# Reading a nanobody interface with RsfS

The surface this nanobody covers on RsfS, a bacterial ribosomal silencing factor, is a hydrophobic patch with a polar, partly acidic rim. Strands supply aromatic and aliphatic side chains, while loops and a short helical stretch complete the site.

Target sequence: MTTTRKTPPEGEELARLIALCLDEGKAEEVVALDLRGIAAMSDYFVIASGVTENHVRALCERIERDLAPRGAKPLHREGLETWNWVLLDYFDVVVHIFRRPVRRYYDLERLWGDAPALELGL

Starting nanobody: QVQLQESGGGLVQAGGSLRLSCAASGSIFSFDPMGWYRQAPGKQREFVAISILSLPYYAGSVKGRFTISRDNAKNTVYLQMNSLEPEDTAVYYCNVYQGGTNYWGQGTQVTVSA

The two are predicted to dock like this:
């Protein structure tokens, strides 16, 4: 049961909500990394793959539509011209959505190989 | 193949500032993360700062004192280091993270005297 509040989600709660949005949108390989012990700027990365450029766009739009009523909006967006690697900056959480081949090339999640992954239950 | 050339290291008193530069050439893309690591004598190389797309990330020990910036037109990344402490003494390495692999420059020595 979700309690309706006007307080925007943040931190781990926000990361889990975004991961759920991505899973509901059929994103592939959804991973949430806990960076709090490694990097001081953002607390979590949420990383996922879309199958096509249109799928990546749809995933990004789903996140923004689902989170806006909860009072969470991205501070910054990047990659919206190509939809190959999209970044949505929610301050505590940074979302990275890739087309699958682009994700494999950059291999961003191995950049911080020590970061623990959240158990998402997906 | 990418090549990295650091500059700007030197000797500075505690509380002082230095600005490091790193020019990248060869096969580099503006989306490849670029950043800085450091290695003090007898210690492992440790993360300092990285630019992922337009977003900077910092190790906790340098946040608020160091600022990374990137000029994609010049394929150059900078590290502005303020309020330097003796514990910041290390060889500073520029890096690019390309295709799951870190590539390193030769390093530039930063020495902070008490």
């Amino acid at each position: 049961m979700t309690t309706t509040r006007k307080t925007p989600p943040e931190g781990e709660e926000l990361a889990r909500l975004i991961a759920l949005c991505l899973d509901e949108g059929k994103a592939e390989e959804v991973v949430a990394l806990d960076l709090r012990g490694i990097a001081a700027m953002s607390d979590y990365f949420v990383i996922a793959s879309g199958v096509t450029e249109n799928h990546v766009r749809a995933l990004c739009e789903r996140i923004e539509r689902d989170l806006a009523p909860r009072g969470a909006k991205p501070l910054h967006r990047e990659g919206l011209e190509t939809w190959n690697w999209v970044l949505l900056d929610y301050f505590d959480v940074v979302v990275h959505i890739f087309r699958r081949p682009v994700r494999r090339y950059y291999d961003l999640e191995r950049l911080w190989g020590d970061a623990p992954a959240l158990e998402l239950g997906l | 193949q990418v090549q990295l050339q650091e500059s700007g290291g030197g000797l500075v008193q505690a509380g002082g500032s230095l600005r490091l530069s790193c020019a990248a050439s060869g096969s580099i893309f503006s989306f490849d993360p670029m950043g800085w690591y450091r290695q003090a004598p007898g210690k492992q190389r440790e993360f300092v700062a990285i630019s992922i797309l337009s977003l900077p990330y910092y190790a906790g020990s340098v946040k608020g004192r160091f600022t990374i910036s990137r000029d994609n037109a010049k394929n150059t990344v900078y590290l502005q280091m303020n309020s330097l402490e003796p514990e910041d003494t290390a060889v500073y390495y520029c890096n690019v993270y390309q295709g799951g692999t870190n590539y390193w420059g030769q390093g530039t020595q930063v020495t902070v005297s008490a």

Residues are numbered sequentially along each chain, with no antibody scheme. Every structure and binding effect here is a computational prediction, not a measurement. Mutations are always in the binder, and each mutant is built on and compared with the incumbent, the best design so far.

## 1. S54N and Y97E

S54 in CDR2 hydrogen bonds to target H76 and E78. Y97 in CDR3 lies against target D107 and L111 and bonds to their backbone. For this mutant, predicted binding is far worse. No reliable pose emerges. Placing glutamate near D107 may be costly, but either mutation could be responsible.

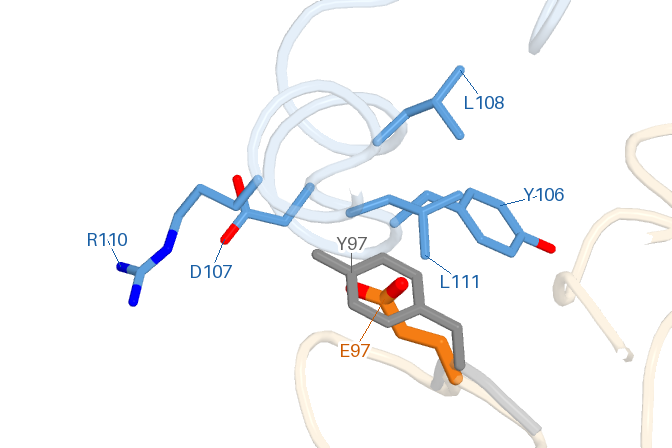
Y97E (old side chain gray, new orange) is laid onto the earlier pose beside target D107 and L111 (blue). Here and below, any dashes link polar atoms that lie close in one sampled model; the discussion ignores those that don't recur across predictions.

## 2. I52V

I52 in CDR2 nestles among target F45, W85, L108, L111 and W112. Relative to the incumbent, I52V weakens the predicted association. Valine retains only W85, so one missing carbon apparently leaves this hydrophobic patch underfilled.

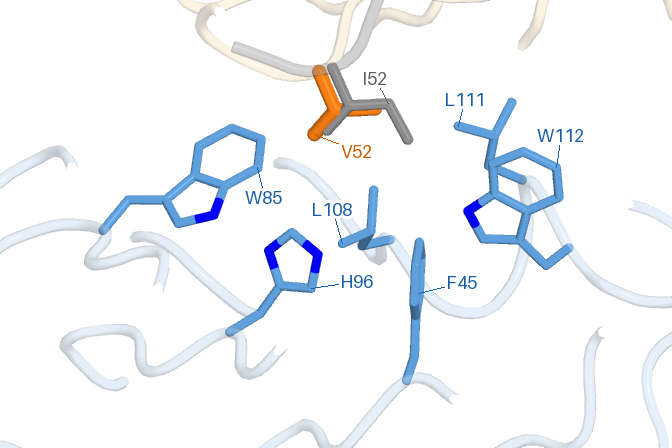
I52V is shown with target F45, W85, L108, L111 and W112.

## 3. Y58K and G99D

Y58 in CDR2 pairs its backbone with target A40 and rests on M41, while G99 in CDR3 grazes target Y105. This binder is predicted to bind far more weakly. It has no dependable pose, so contacts cannot tell us which new charge is at fault.

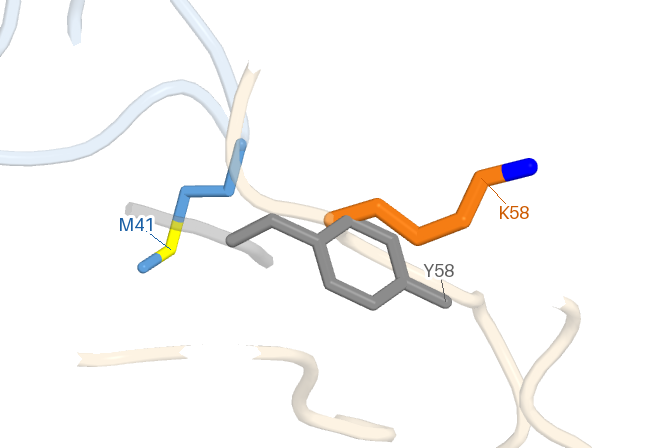
Y58K is shown with target M41.

## 4. G100V

G100 in CDR3 skims target Y105, Y106 and D107. Here valine lowers predicted binding. It gains a backbone hydrogen bond with Y105, but binder F31 loses target W85, and binder I50 loses target L111 and W112. A side chain here may nudge the binder off its hydrophobic contacts.

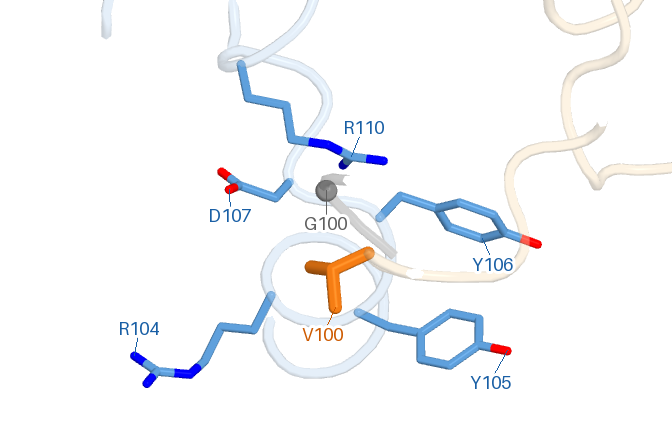
G100V is shown with target Y105, Y106 and D107.

## 5. L53V and N102D

L53 in CDR2 covers target E78, W85 and L87, and N102 in CDR3 just reaches target L111. The mutant is expected to bind far worse. V53 gives up L87, D102 remains marginal, and binder I50 and I52 lose contacts. Weakened packing is a plausible cause, though the mutations are confounded.

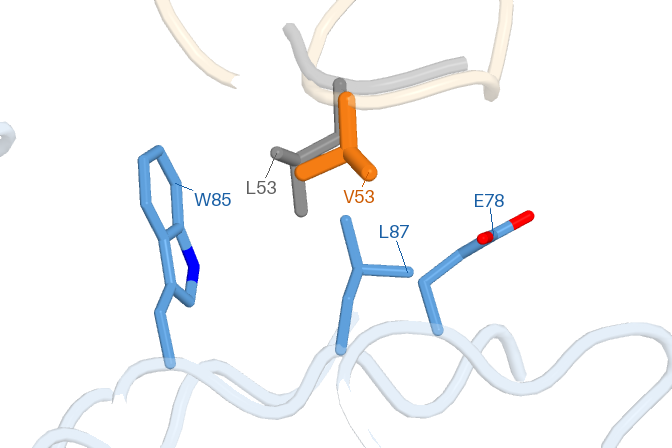
L53V is shown with target E78, W85 and L87.

## 6. S54V

Valine replaces the serine that bonds to target H76 and E78. Placed in the incumbent, S54V shifts predicted binding unfavorably. Valine merely leans on E78, and binder F31 and I52 lose contacts. The serine hydroxyl probably helps anchor CDR2 at the polar rim.

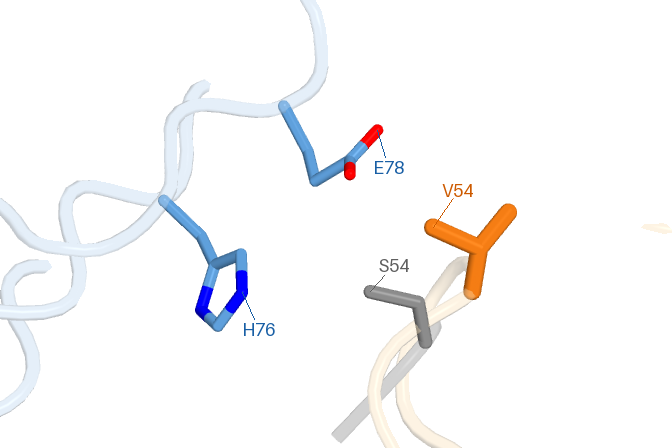
S54V is shown with target H76 and E78.

## 7. L53V

Now L53, over target E78, W85 and L87, changes alone. The modelled interface binds worse. Valine keeps all three partners, but binder I52 loses target F45 and L108, suggesting that the shorter side chain reseats the loop. The larger loss in mutant 5 implicates N102D as an added cost.

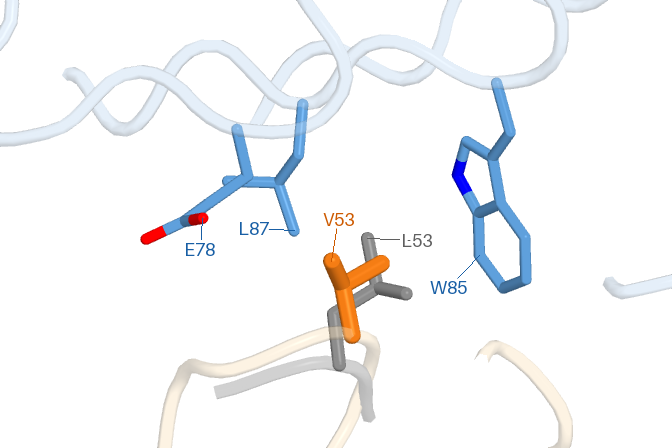
L53V is shown with target E78, W85 and L87.

## 8. I50V and G100E

I50 in CDR2 contacts target L111 and W112, and G100 lies near target D107. Together the mutations greatly weaken the predicted association. The model finds no trustworthy pose. Crowding or charge repulsion from E100 is plausible, but I50V may contribute.

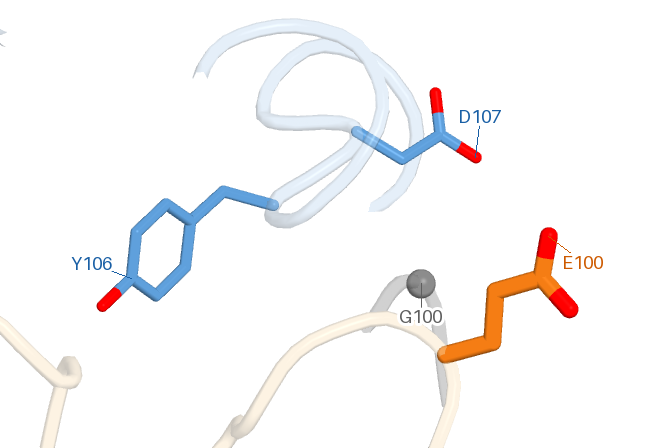
G100E is shown with target Y106 and D107.

## 9. F31I and L55R

F31 in CDR1 touches target W85 and Y106. L55 in CDR2 touches target L87, D89 and V94. This binder is predicted to bind more strongly and becomes the incumbent.

I31 keeps only Y106, while R55 forms salt bridges with target D43 and D89 and bonds to the F91 backbone. Binder Y58 loses its backbone pairing, and G60 gains one with target A39. Arginine suits this acidic rim, although neither mutation is tested alone.

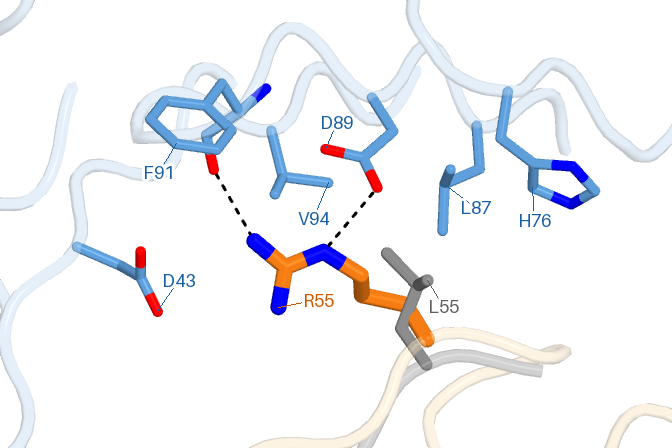
L55R is shown with target D43, D89, F91 and V94.

## 10. I31N and Y57F

I31 touches target Y106, and Y57 in CDR2 lies against target M41, D43, F45 and V94. Here the pair raises predicted binding, and both mutations carry forward. N31 contacts W85 as well as Y106, F57 keeps the same partners, and binder F29 reaches target Y105. Removing a hydroxyl may suit the largely nonpolar surroundings of position 57, but the credit cannot be divided.

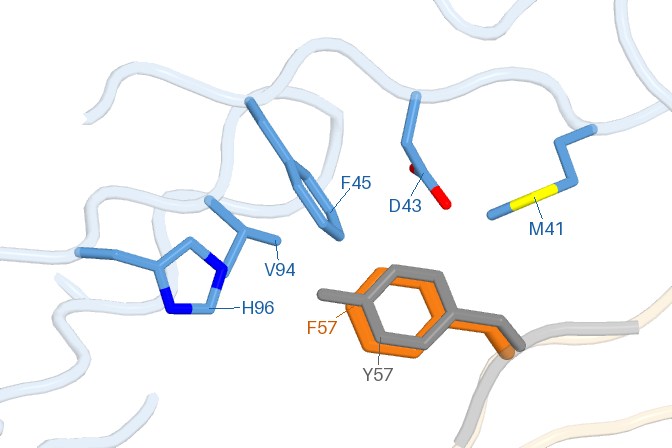
Y57F is shown with target M41, D43, F45 and V94.

## 11. N102H

N102 makes only glancing contact with target L111. The histidine mutant is expected to bind better and becomes the incumbent. H102 rests against L111 and hydrogen bonds to its backbone, while binder Y58 regains its pairing with target A40. The ring probably supplies reach and packing surface that asparagine and aspartate lack.

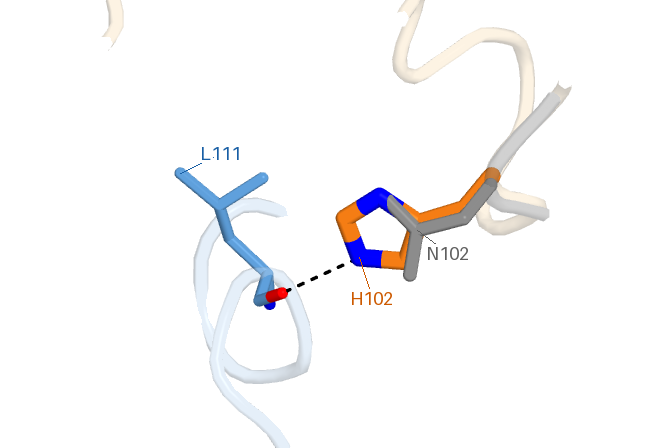
N102H is shown with target L111.

## 12. F29H and Y97L

F29 in CDR1 rests on target Y105. Y97 contacts target D107 and L111, bonding to the D107 backbone. These mutations shift predicted binding sharply for the worse. H29 has no stable partner, L97 keeps only L111, and binder S54 loses bonds to target H76 and E78. Both aromatic residues may help position the binder.

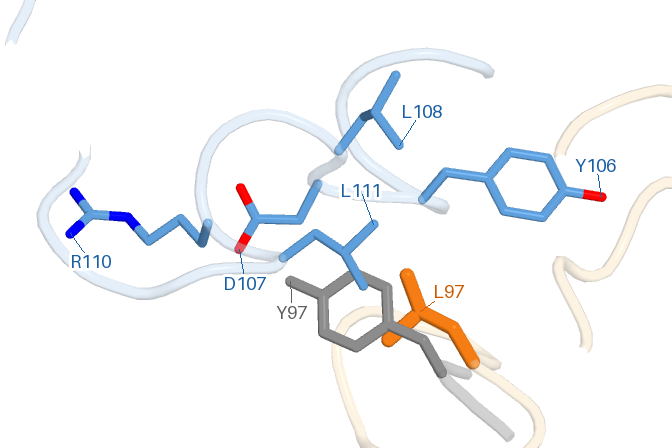
Y97L is shown with target D107 and L111.

## 13. Y58F

Y58 meets target A40 backbone to backbone. For the Y58F mutant, predicted binding is about the same, and the incumbent stays. Phenylalanine preserves the pairing and touches target M41, so the hydroxyl seems dispensable.

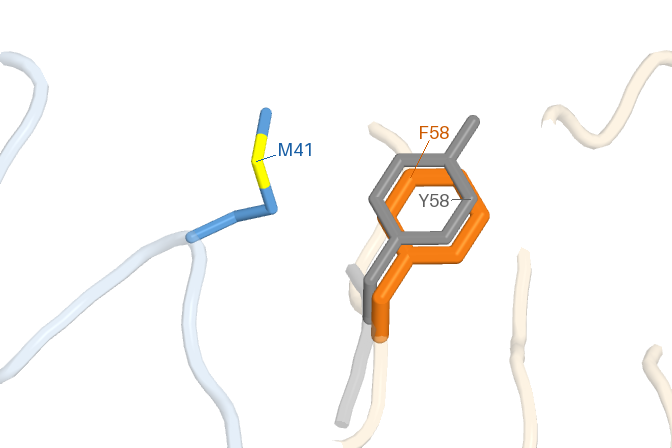
Y58F is shown with target M41.

## 14. P33K

P33 in CDR1 brushes target Y106 and L108. Relative to the incumbent, P33K greatly weakens the predicted association. No convincing pose remains. Proline may hold the loop's shape, or a long, charged side chain may not fit here.

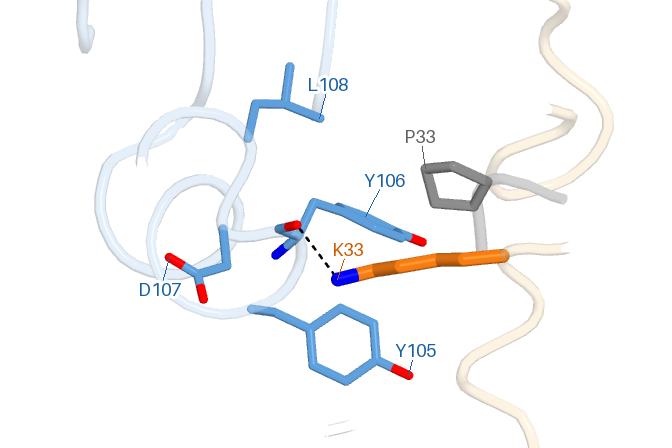
P33K is shown with target Y106 and L108.

## 15. D32N and L53I

D32 in CDR1 hydrogen bonds to target Y105, and L53 covers target E78, W85 and L87. This binder is predicted to bind more weakly. N32 loses the bond and only grazes target Y106. I53 keeps its partners, but binder S54 loses its bond to target H76. Either the lost carboxylate or the altered branching could be responsible.

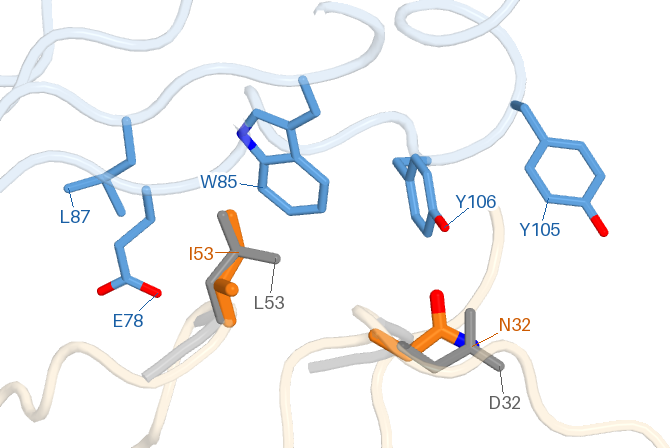
L53I and D32N are shown with target E78, W85, L87, Y105 and Y106.

## 16. Y97W and G100D

Y97 bonds to the target D107 backbone, and G100 skims the same stretch. Here the pair lowers predicted binding steeply. W97 bonds to the target Y106 backbone instead, D100 makes a backbone bond with target R110, and binder F57 and Y58 lose contacts. Added bulk in CDR3 may displace CDR2.

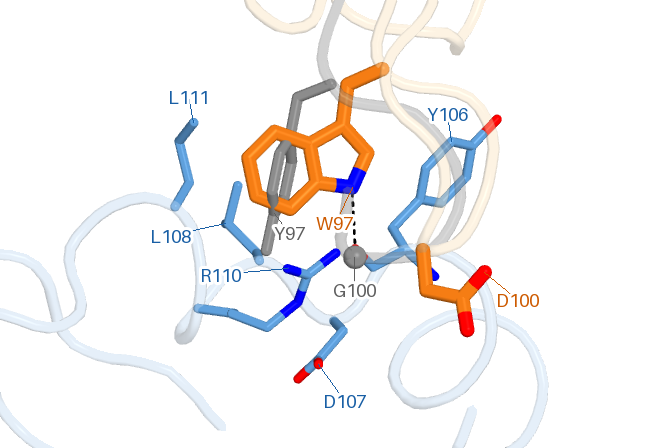
Y97W and G100D are shown with target Y106, D107, R110 and L111.

## 17. F57Y and Y97W

F57 contacts target S42, F45, V94 and W112, while Y97 lies on target D107 and L111. The mutant is expected to bind worse. Y57 retains only F45, and W97 again switches to the Y106 backbone. The milder loss than in mutant 16 hints that G100D is costlier than F57Y, but tryptophan's own effect remains unresolved.

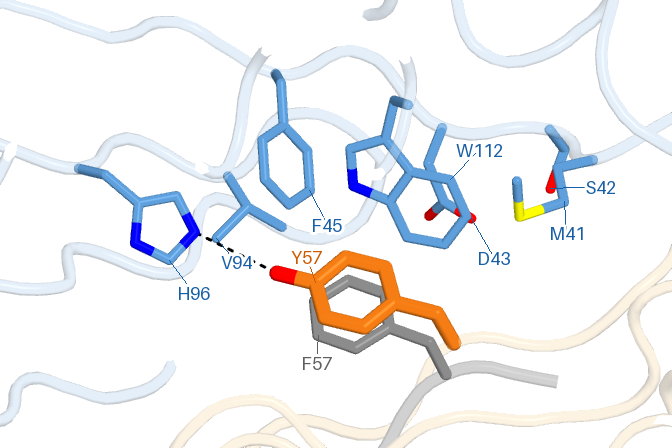
F57Y is shown with target S42, F45, V94 and W112.

## 18. I50V and Y58T

I50 touches target L111 and W112, and Y58 pairs with target A40. These mutations leave predicted binding about where it was, and neither is kept. V50 retains only W112, and T58 loses the pairing. Both positions seem forgiving, which points toward G100E in mutant 8, albeit on a different background.

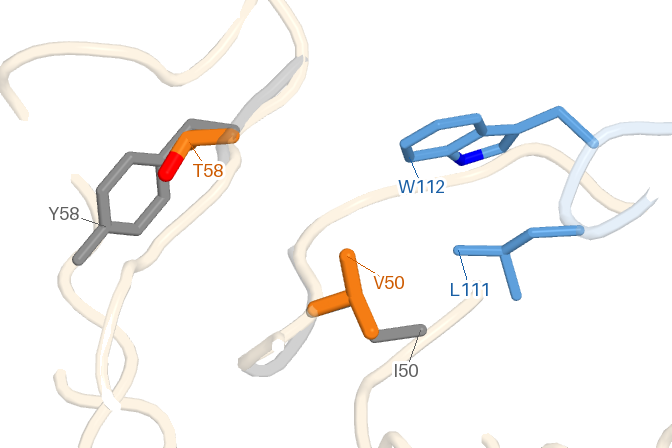
I50V and Y58T are shown with target L111 and W112.

## 19. Q98K

Q98 in CDR3 lightly touches target Y105. For this mutant, the modelled interface binds about as before, so the incumbent stays. K98 hydrogen bonds to Y105, but such a bond may simply replace one with water.

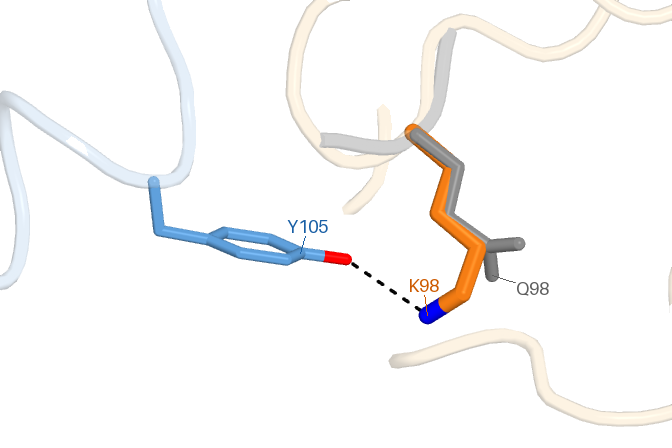
Q98K is shown with target Y105.

## What this target wants

The best design is mutant 11, carrying F31N, L55R, Y57F and N102H. It has a confidently modelled interface and is predicted to bind far better than the starting nanobody.

Final sequence: QVQLQESGGGLVQAGGSLRLSCAASGSIFSNDPMGWYRQAPGKQREFVAISILSRPFYAGSVKGRFTISRDNAKNTVYLQMNSLEPEDTAVYYCNVYQGGTHYWGQGTQVTVSA

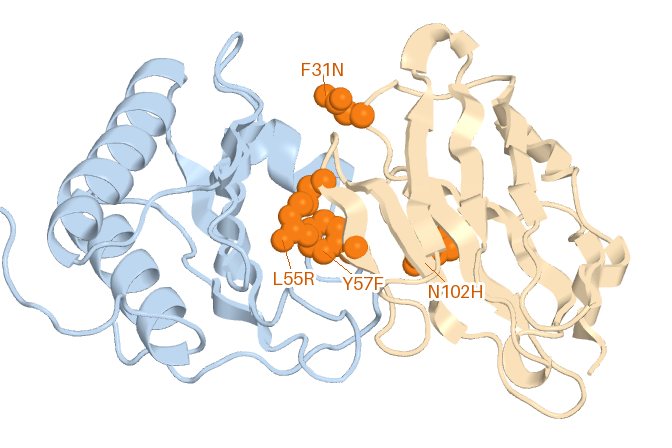
The final complex shows the target in pale blue and the binder in pale orange, with side chains changed from the start as orange spheres.

The predictions favor a well-filled hydrophobic center, with binder I52 and L53 over target F45, W85, L87, L108 and L111. At the rim, they favor a small hydrogen-bonding serine at binder position 54, facing target H76 and E78, and histidine at 102, against the target L111 backbone.

Paired mutations lend less direct support to binder R55 beside target D89, F57 on target F45 and V94, and Y97 at target D107 and L111. The same holds for binder F29, N31 and D32 along target Y105 and Y106.

The predictions disfavor shortening binder residue 52 or 53, replacing G100, or putting lysine at 33. Every mutant that adds an acid to CDR3 also fares far worse, though each carries another mutation. Binder positions 50, 58 and 98 appear to offer some freedom.